# Editing a nanobody against RuvA

The surface covered by this nanobody was a largely helical patch of RuvA, where hydrophobic side chains lay among charged and polar ones. The target, from Flavobacterium psychrophilum, is a subunit of the Holliday junction branch migration complex.

Target sequence: MIAHIQGKLVEKSPTEVVIDCNGVGYHVNISLHTYGLLPTTDFVKLFTHLIIKEDSHSLYGFAEKSEKEIFKLLISVSGIGANIARTMLSSIEPKQIINAIGSGDVGTIQSIKGIGVKTAQRTIIDLKEKVLKLYDLDQVSISQSNTNKDEALSALEVLGFIRKSAEKVVEKIVATMPDATVETIIKQALKNL

Starting nanobody: QVQLVESGGGLVQAGGSLRLSCAASGRTSDINGIGWFRQAPGKEREFVAAINWSSGSTYYADSVKGRFTISRDNAKNTVYLQMNSLKPEDTAVYYCAAFVRNRDSRYENGIEIYWGQGTQVTVSS

Backbone model:
């Protein structure tokens, strides 16, 4: 129904914005991913998706059309509503959500607040084939992410940490920061070990 | 309880070599490992190399593999970083860090990190 909103960015926060379009202020819910991509100028265009419920209309906005498409995929899963999908896009980069689904990584999906093991499994079952087709996933990209995780664990083990204990922490960090370098993973892991 | 002093930094031409030293003092018997890190201007601190204190096992970041060698001299409580085939992108402040077991550990891993002051390495083109 509403595919995008374009106008003056008059209010913003990490979870919502108001966009003024010729005297009409639209309240638009956003993710932290989109919040980080908002322009420094006062003009903005967001791709949008309208959620209509019996007693509410809620507009969700995205800086990138690719993020909107991921959002629409996520809300198609039983147990994932619009707010949970926004939380997913705020917790993990859109690319990493897609990679986790394509590789069958239940643990990464389950790590997100509000998502239990059954919902994580259903997300993968429902979406894996669609994701592999739509995004043409490159096994090299998935292998590189696993390589950085393994290298960080090896470095931590050399420094004296127990590998199995560190693995839980490192997996969470990689889920949150998919493009993190080995050094960044080590740095973040040291805060929690 | 552990103090670290780095030395050996300086200015060198691309393709050249430097050897950094990290001298540890204090309660060195609790050290599990020593790591070298570096921070270029305007960048975050990044991992370079690590050595296990007891076993001598080593690990290197991909950007320095084959060019840098970490080693130690237990008698001197000193860790060395031999840097060969230096590139301008190796320019940074180099820090050593000691990873020390915390004996009063209510924490699962119980590791404290002690940092040196850093030593400047500048590689001119």
């Amino acid at each position: 129904m509403i595919a995008h909103i374009q106008g003056k960015l008059v209010e913003k926060s990490p979870t919502e914005v108001v966009i003024d379009c010729n005297g009409v202020g639209y309240h638009v819910n956003i993710s932290l991913h989109t919040y980080g991509l908002l322009p420094t100028t006062d003009f903005v265009k967001l791709f949008t998706h309208l959620i209509i419920k019996e007693d509410s209309h809620s507009l969700y906005g995205f800086a990138e059309k690719s993020e909107k498409e991921i959002f629409k995929l996520l809300i198609s899963v039983s147990g994932i509503g619009a707010n949970i999908a926004r939380t997913m896009l705020s917790s993990i980069e859109p690319k990493q959500i897609i990679n986790a689904i394509g590789s069958g990584d239940v643990g990464t999906i389950q790590s997100i607040k509000g998502i239990g093991v059954k919902t994580a499994q259903r997300t993968i079952i429902d979406l894996k084939e669609k994701v592999l087709k739509l995004y043409d996933l490159d096994q090299v990209s998935i292998s590189q992410s696993n390589t950085n995780k393994d290298e960080a664990l090896s470095a931590l083990e050399v420094l004296g940490f127990i590998r199995k204990s560190a693995e839980k922490v490192v997996e969470k960090i990689v889920a949150t920061m998919p493009d993190a370098t080995v050094e960044t993973i080590i740095k973040q892991a040291l805060k929690n070990l | 309880q552990v103090q670290l002093v780095e030395s050996g930094g300086g200015l060198v031409q691309a393709g050249g070599s430097l050897r950094l030293s990290c001298a540890a003092s204090g309660r060195t018997s609790d050290i599990n490992g020593i790591g070298w890190f570096r921070q270029a201007p305007g960048k975050e601190r990044e991992f370079v190399a690590a050595i296990n204190w007891s076993s001598g096992s080593t690990y290197y970041a991909d950007s320095v593999k084959g060019r840098f060698t970490i080693s130690r001299d237990n008698a001197k409580n000193t860790v060395y970083l031999q840097m060969n085939s230096l590139k301008p992108e190796d320019t940074a402040v180099y820090y050593c860090a000691a990873f020390v077991r915390n004996r009063d550990s209510r924490y699962e891993n119980g590791i404290e990190i002690y940092w040196g002051q850093g030593t400047q390495v500048t590689v001119s083109s």

All structures and binding changes described here were predicted by computation, not observed in an experiment. Numbering runs sequentially along each chain, without an antibody scheme, and residues belong to the binder unless marked as the target's. Each step edited the parent, meaning the best design so far.

At the start, the nanobody's CDR2 binding loop lay against target E151, S154, A155, V158 and L159, while its CDR3 loop reached target L159, F161, S165 and L190. The framework also took part, with F47 against target A155 and I186, and E44 forming a salt bridge to target K187.

## Step 1: E108→D

Against the parent, E108→D likely tied on predicted binding. In CDR3, E108 had made a hydrogen bond to target S165, whereas aspartate, equally charged but one carbon shorter, only grazed it. That bond apparently contributed little, and the edit was not kept.

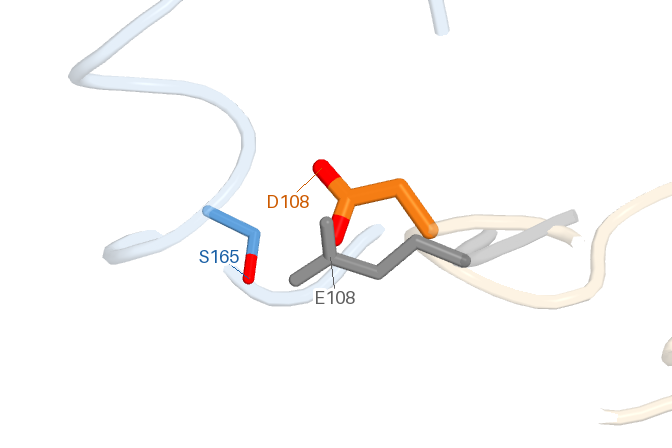
E108→D beside target S165, with the old side chain gray, the new one orange and the target blue. In every panel, a dashed line is a polar contact in that particular model; a bond that most other predictions lack is treated as absent in the text.

## Step 2: I34→P + G35→A + Y59→H + F99→L

The modelled interaction suffered with I34→P + G35→A + Y59→H + F99→L. The two CDR1 residues had been marginal to the interface, but Y59 in CDR2 had hydrogen-bonded to target E151, and F99 in CDR3 had rested against target L159, F161 and L190. The variant could not be placed reliably. Lost aromatic packing or backbone strain from proline could have been responsible.

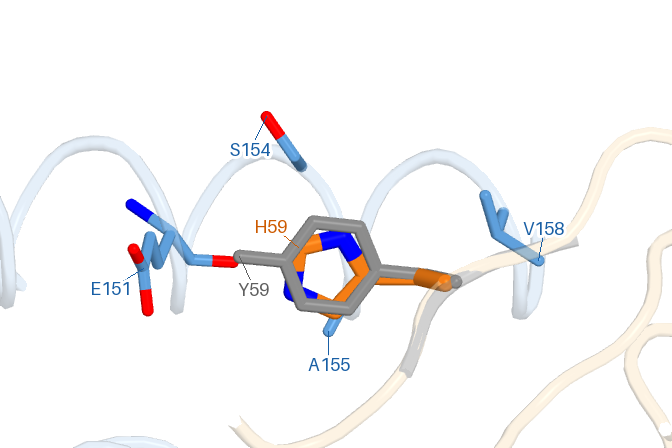
Y59→H overlaid on the parent's pose, with target E151, S154, A155 and V158.

## Step 3: G33→R + I51→V + Y59→K + E108→P

For G33→R + I51→V + Y59→K + E108→P, the prediction was a probable impairment. The side chains that had hydrogen-bonded to target E151 and S165 were replaced, and I51, near target V158, was shortened. In CDR1, a bulky, charged arginine replaced a glycine close to hydrophobic target V158 and L159. That may have been a poor match, but no dependable pose emerged to show it.

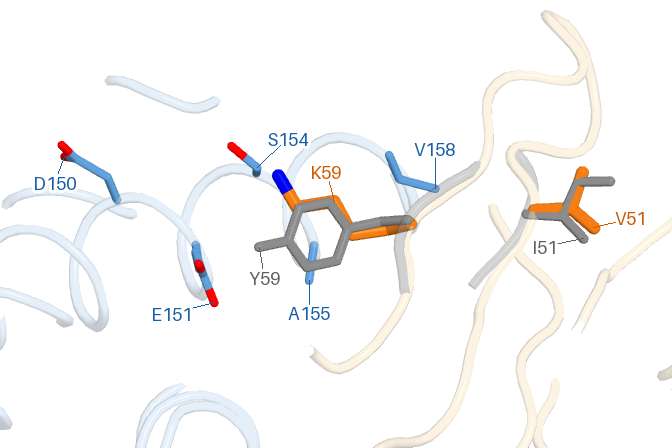
Y59→K and I51→V overlaid on the parent's pose, with target D150, E151, S154, A155 and V158.

## Step 4: G33→R + Y59→N + F99→L + N109→K

G33→R + Y59→N + F99→L + N109→K likely lost to the parent on computed binding. G33 and N109 had only skirted the target, whereas the rings of Y59 and F99 had lain against it. Removing both rings plausibly cost packing, although the variant's placement was uncertain and the added positive charges could also have mattered.

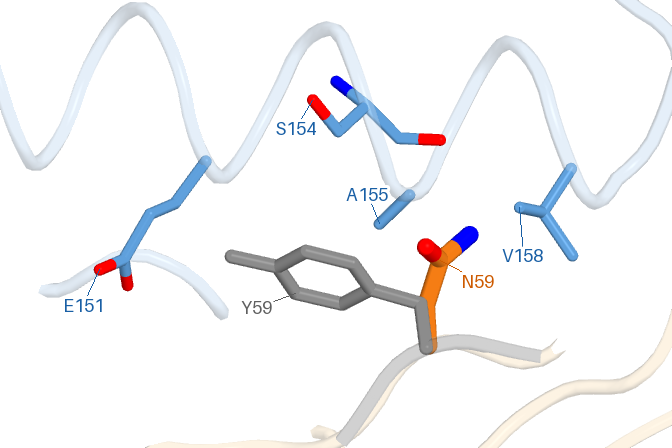
Y59→N overlaid on the parent's pose, with target E151, S154, A155 and V158.

## Step 5: A50→G + Y59→Q + I111→K + I113→F

The predicted interaction suffered with A50→G + Y59→Q + I111→K + I113→F. A50 in CDR2 had touched target V158 and L159, while I111 and I113 in CDR3 had met target F161 and L190, respectively. Trimming one hydrophobic contact and charging another may have hurt, but without a trustworthy pose this remained conjecture.

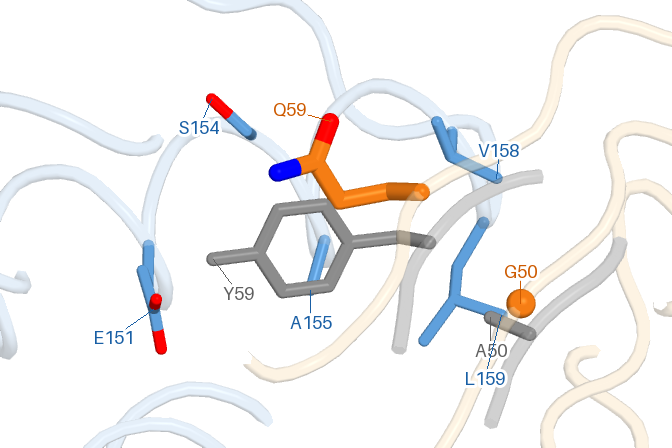
Y59→Q and A50→G with target E151, S154, A155, V158 and L159.

## Step 6: Y59→K

Y59→K alone was predicted to be a probable wash. Lysine kept the contacts with target S154 and A155 but lost tyrosine's hydrogen bond to target E151. Meanwhile K65 gained a salt bridge to that glutamate, perhaps compensating. This edit by itself therefore did not explain step 3. The starting design remained the parent.

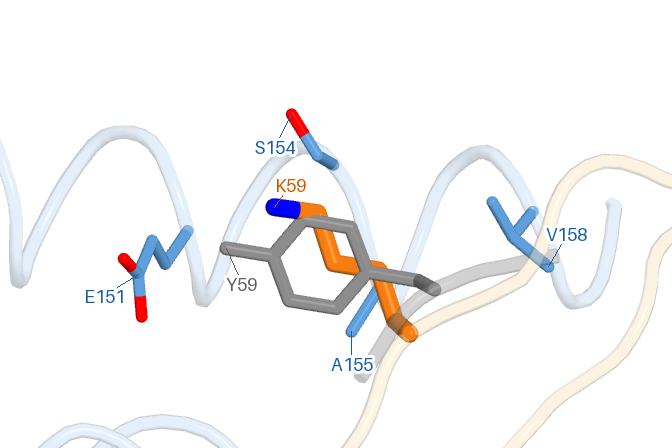
Y59→K with target E151, S154, A155 and V158.

## Step 7: A50→M + T58→F + E108→D + I111→V

Against the parent, A50→M + T58→F + E108→D + I111→V likely won on predicted binding, by a wide margin. The nanobody adopted a different pose. M50 reached target A155 as well as V158 and L159, and V111 touched target L190 as well as F161. F58 in CDR2, like the threonine before it, only brushed target V158, and D108 had no lasting contact.

Methionine's long, flexible, nonpolar side chain plausibly covered the hydrophobic patch more fully than alanine, but its share could not be isolated. All four edits were carried forward.

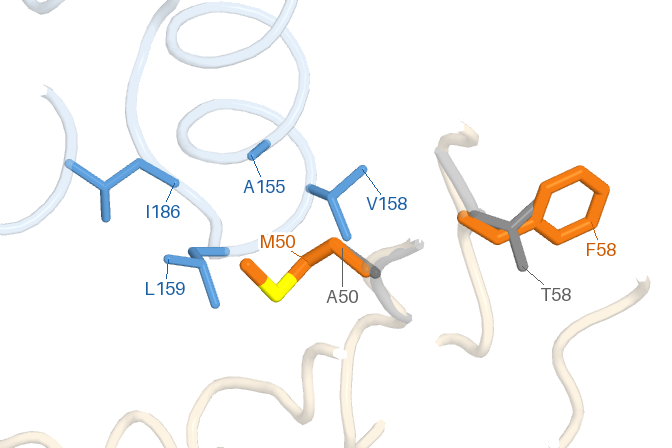
A50→M and T58→F with target A155, V158, L159 and I186, the old binder overlaid on the new pose.

## Step 8: S57→K

The computed interaction between the target and the S57→K variant suffered. Both side chains at this CDR2 position scarcely reached target V158, yet the pose shifted. F99 and V111 gained contacts with target E183 and K187, respectively, and R101 hydrogen-bonded to the backbone of target L193. However, E44 left target T181 and F47 left target A155. Those framework losses may have outweighed the gains, and the edit was dropped.

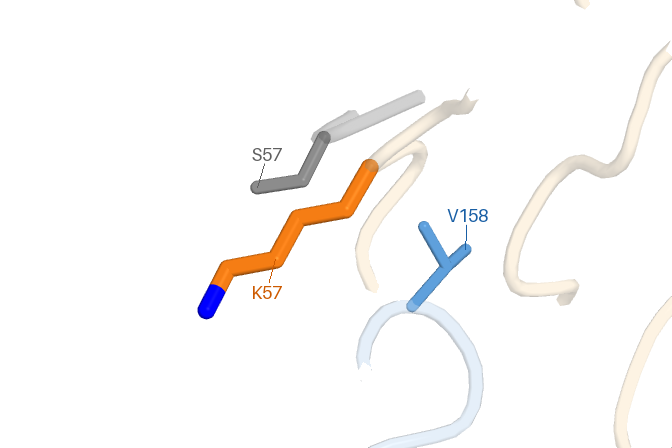
S57→K beside target V158.

## Step 9: F99→S

For F99→S, the prediction was a probable impairment, and a large one. F99 had nestled against target L159, I186 and L190, while the serine variant had no reliable pose. A small polar side chain presumably could not cover that hydrophobic cluster. Because the edit came alone, it pointed directly to the importance of F99, which stayed.

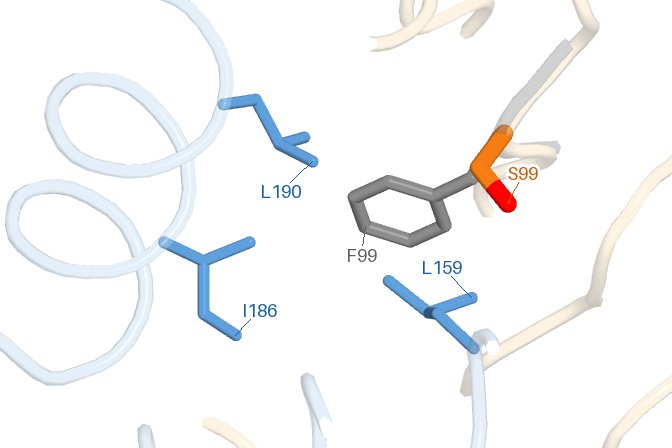
F99→S overlaid on the parent's pose, with target L159, I186 and L190.

## Step 10: I51→R + N52→R + F58→Y + F99→Y

I51→R + N52→R + F58→Y + F99→Y likely lost heavily to the parent on modelled binding. In CDR2, N52 had touched target V158 and hydrogen-bonded to its backbone, while I51 and F58 had been peripheral. Adjacent arginines may have disrupted that loop, or the hydroxyl of Y99 may have suited its nonpolar surroundings poorly. The variant's placement was too uncertain to tell.

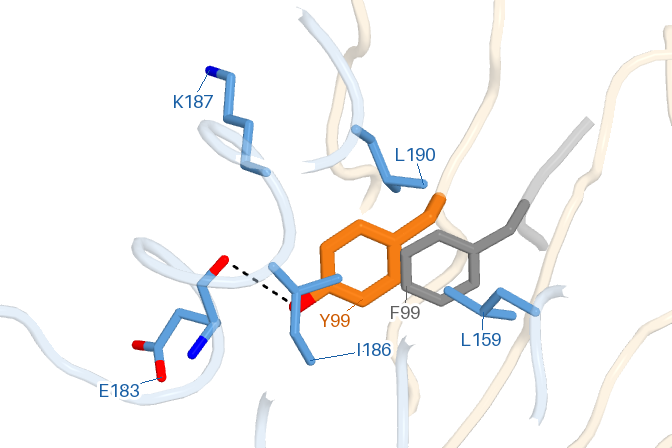
F99→Y with target L159, E183, I186, K187 and L190.

## Step 11: Y59→T

The predicted interaction benefited from Y59→T. In this parent, tyrosine had leaned on target E151 and S154 without its original hydrogen bond. Threonine instead met target S154, A155 and V158 as the pose shifted, although I113 lost its contact with target L190. The short, branched side chain may have fitted more snugly against the helix. This variant became the parent.

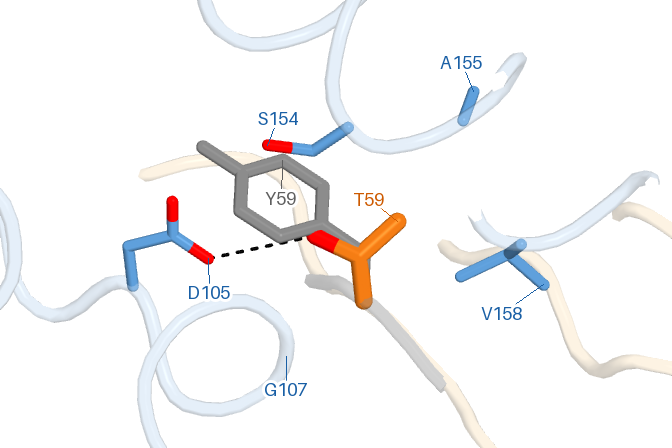
Y59→T with target D105, G107, S154, A155 and V158, the old binder overlaid on the new pose.

## Step 12: N32→L

N32→L was computed to be a probable improvement. Asparagine and leucine at this CDR1 position both only grazed target L159, so the contacts did not explain the gain. A nonpolar residue may simply have suited the edge of the hydrophobic patch. The edit was carried forward.

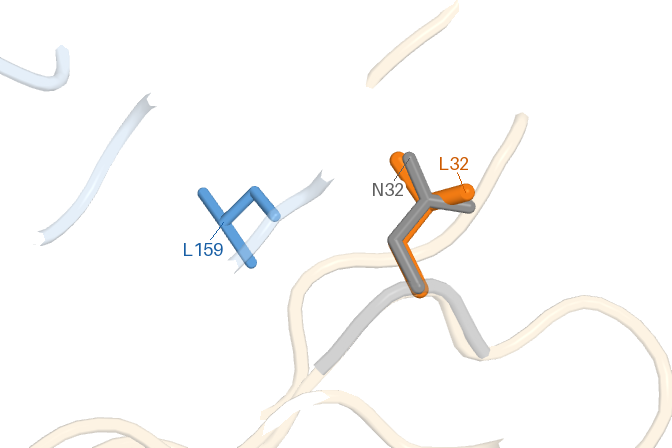
N32→L beside target L159.

## Step 13: N109→L

Against the parent, N109→L likely tied on predicted binding. N109 in CDR3 had rested against target K191, whereas leucine found no consistent partner. That contact seemed dispensable, and the parent stayed unchanged.

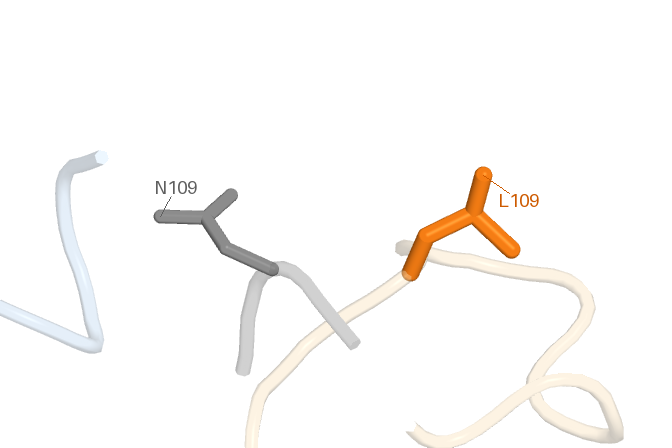
N109→L, the old binder overlaid on the new pose, with no target residue close enough to draw.

## Step 14: I113→P

The modelled interaction was essentially unaffected by I113→P. Proline preserved isoleucine's contact with target K187, and its rigid backbone was apparently tolerated here. R45 no longer sat near that same positively charged lysine, but the separation brought no clear benefit. The edit was not kept.

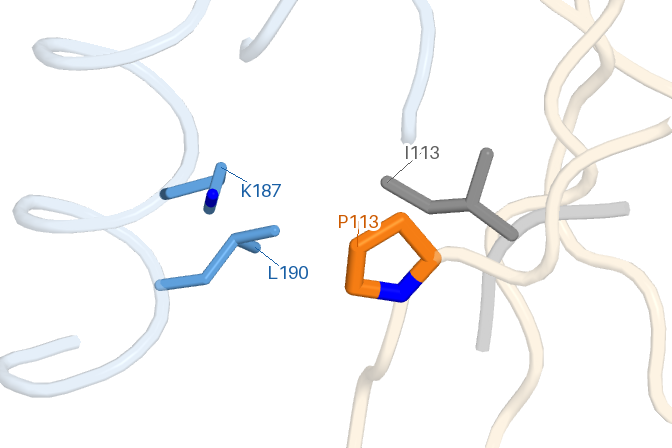
I113→P with target K187 and L190.

## Step 15: L32→F + S57→N + F99→L + N109→I

For L32→F + S57→N + F99→L + N109→I, the prediction was a probable severe impairment. F32 gained packing against target L159 and F161, N57 stayed peripheral, and I109 lost the contact with target K191. Where F99 had engaged target L159, I186 and L190, L99 only skimmed the two leucines, and M50 also lost target V158. Given step 9, the smaller side chain at position 99 was the leading suspect, though it was not tested alone.

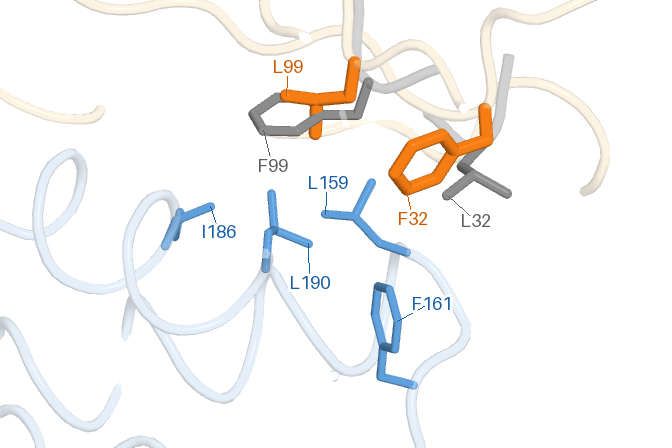
F99→L and L32→F with target L159, F161, I186 and L190.

## Step 16: M50→A + T59→Y + D108→E + V111→I

M50→A + T59→Y + D108→E + V111→I, which restored four starting residues, likely lost by a wide margin on computed binding. Alanine gave up methionine's packing and hardly reached target V158, while tyrosine traded target A155 and V158 for target E151. E108 held no stable contact, and I111 kept target L190 while adding target F161. The loss fitted a role for positions 50 and 59 in covering the helix, without separating their contributions.

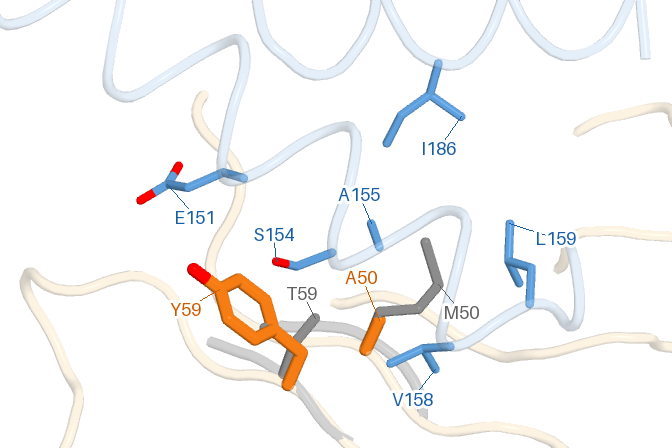
T59→Y and M50→A with target E151, S154, A155, V158, L159 and I186.

## Step 17: N109→E

The predicted interaction was about the same with N109→E. Glutamate might have paired with target K191, which asparagine had touched, but it formed no persistent contact. A nearby opposite charge was evidently not enough to produce a salt bridge, and the parent was retained.

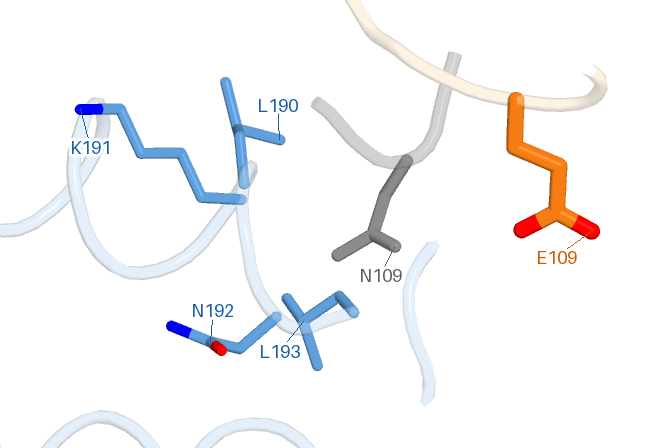
N109→E with target L190, K191, N192 and L193.

## The final design and what the target favored

The best design came from step 12 and carried N32→L + A50→M + T58→F + Y59→T + E108→D + I111→V. It was predicted to bind far better than the start, with a confidently modelled interface.

Final nanobody: QVQLVESGGGLVQAGGSLRLSCAASGRTSDILGIGWFRQAPGKEREFVAMINWSSGSFTYADSVKGRFTISRDNAKNTVYLQMNSLKPEDTAVYYCAAFVRNRDSRYDNGVEIYWGQGTQVTVSS

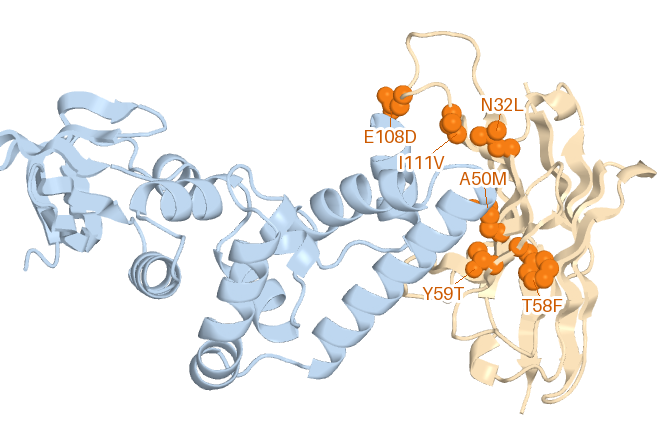
The final complex, with the target pale blue, the binder pale orange and side chains that differ from the start as orange spheres.

The predictions favored close coverage of the target's hydrophobic surface. That meant phenylalanine at binder position 99 against target L159, I186 and L190, and compact threonine at 59 against target S154, A155 and V158. A long nonpolar methionine at 50 also appeared useful, though it was never tested alone, and leucine was preferred to asparagine at 32.

Around this core, N52 hydrogen-bonded to the backbone of target V158, and V111 touched target L190. The unedited framework supplied F47 against target A155 and V182, while F37, W115 and a salt bridge from R45 engaged target E183. Positions 108, 109 and 113 tolerated the single edits tried without gaining from them.

The predictions argued against lysine at 57 and, above all, against replacing F99: serine alone was very costly, and every combination containing leucine or tyrosine there also fell behind its parent.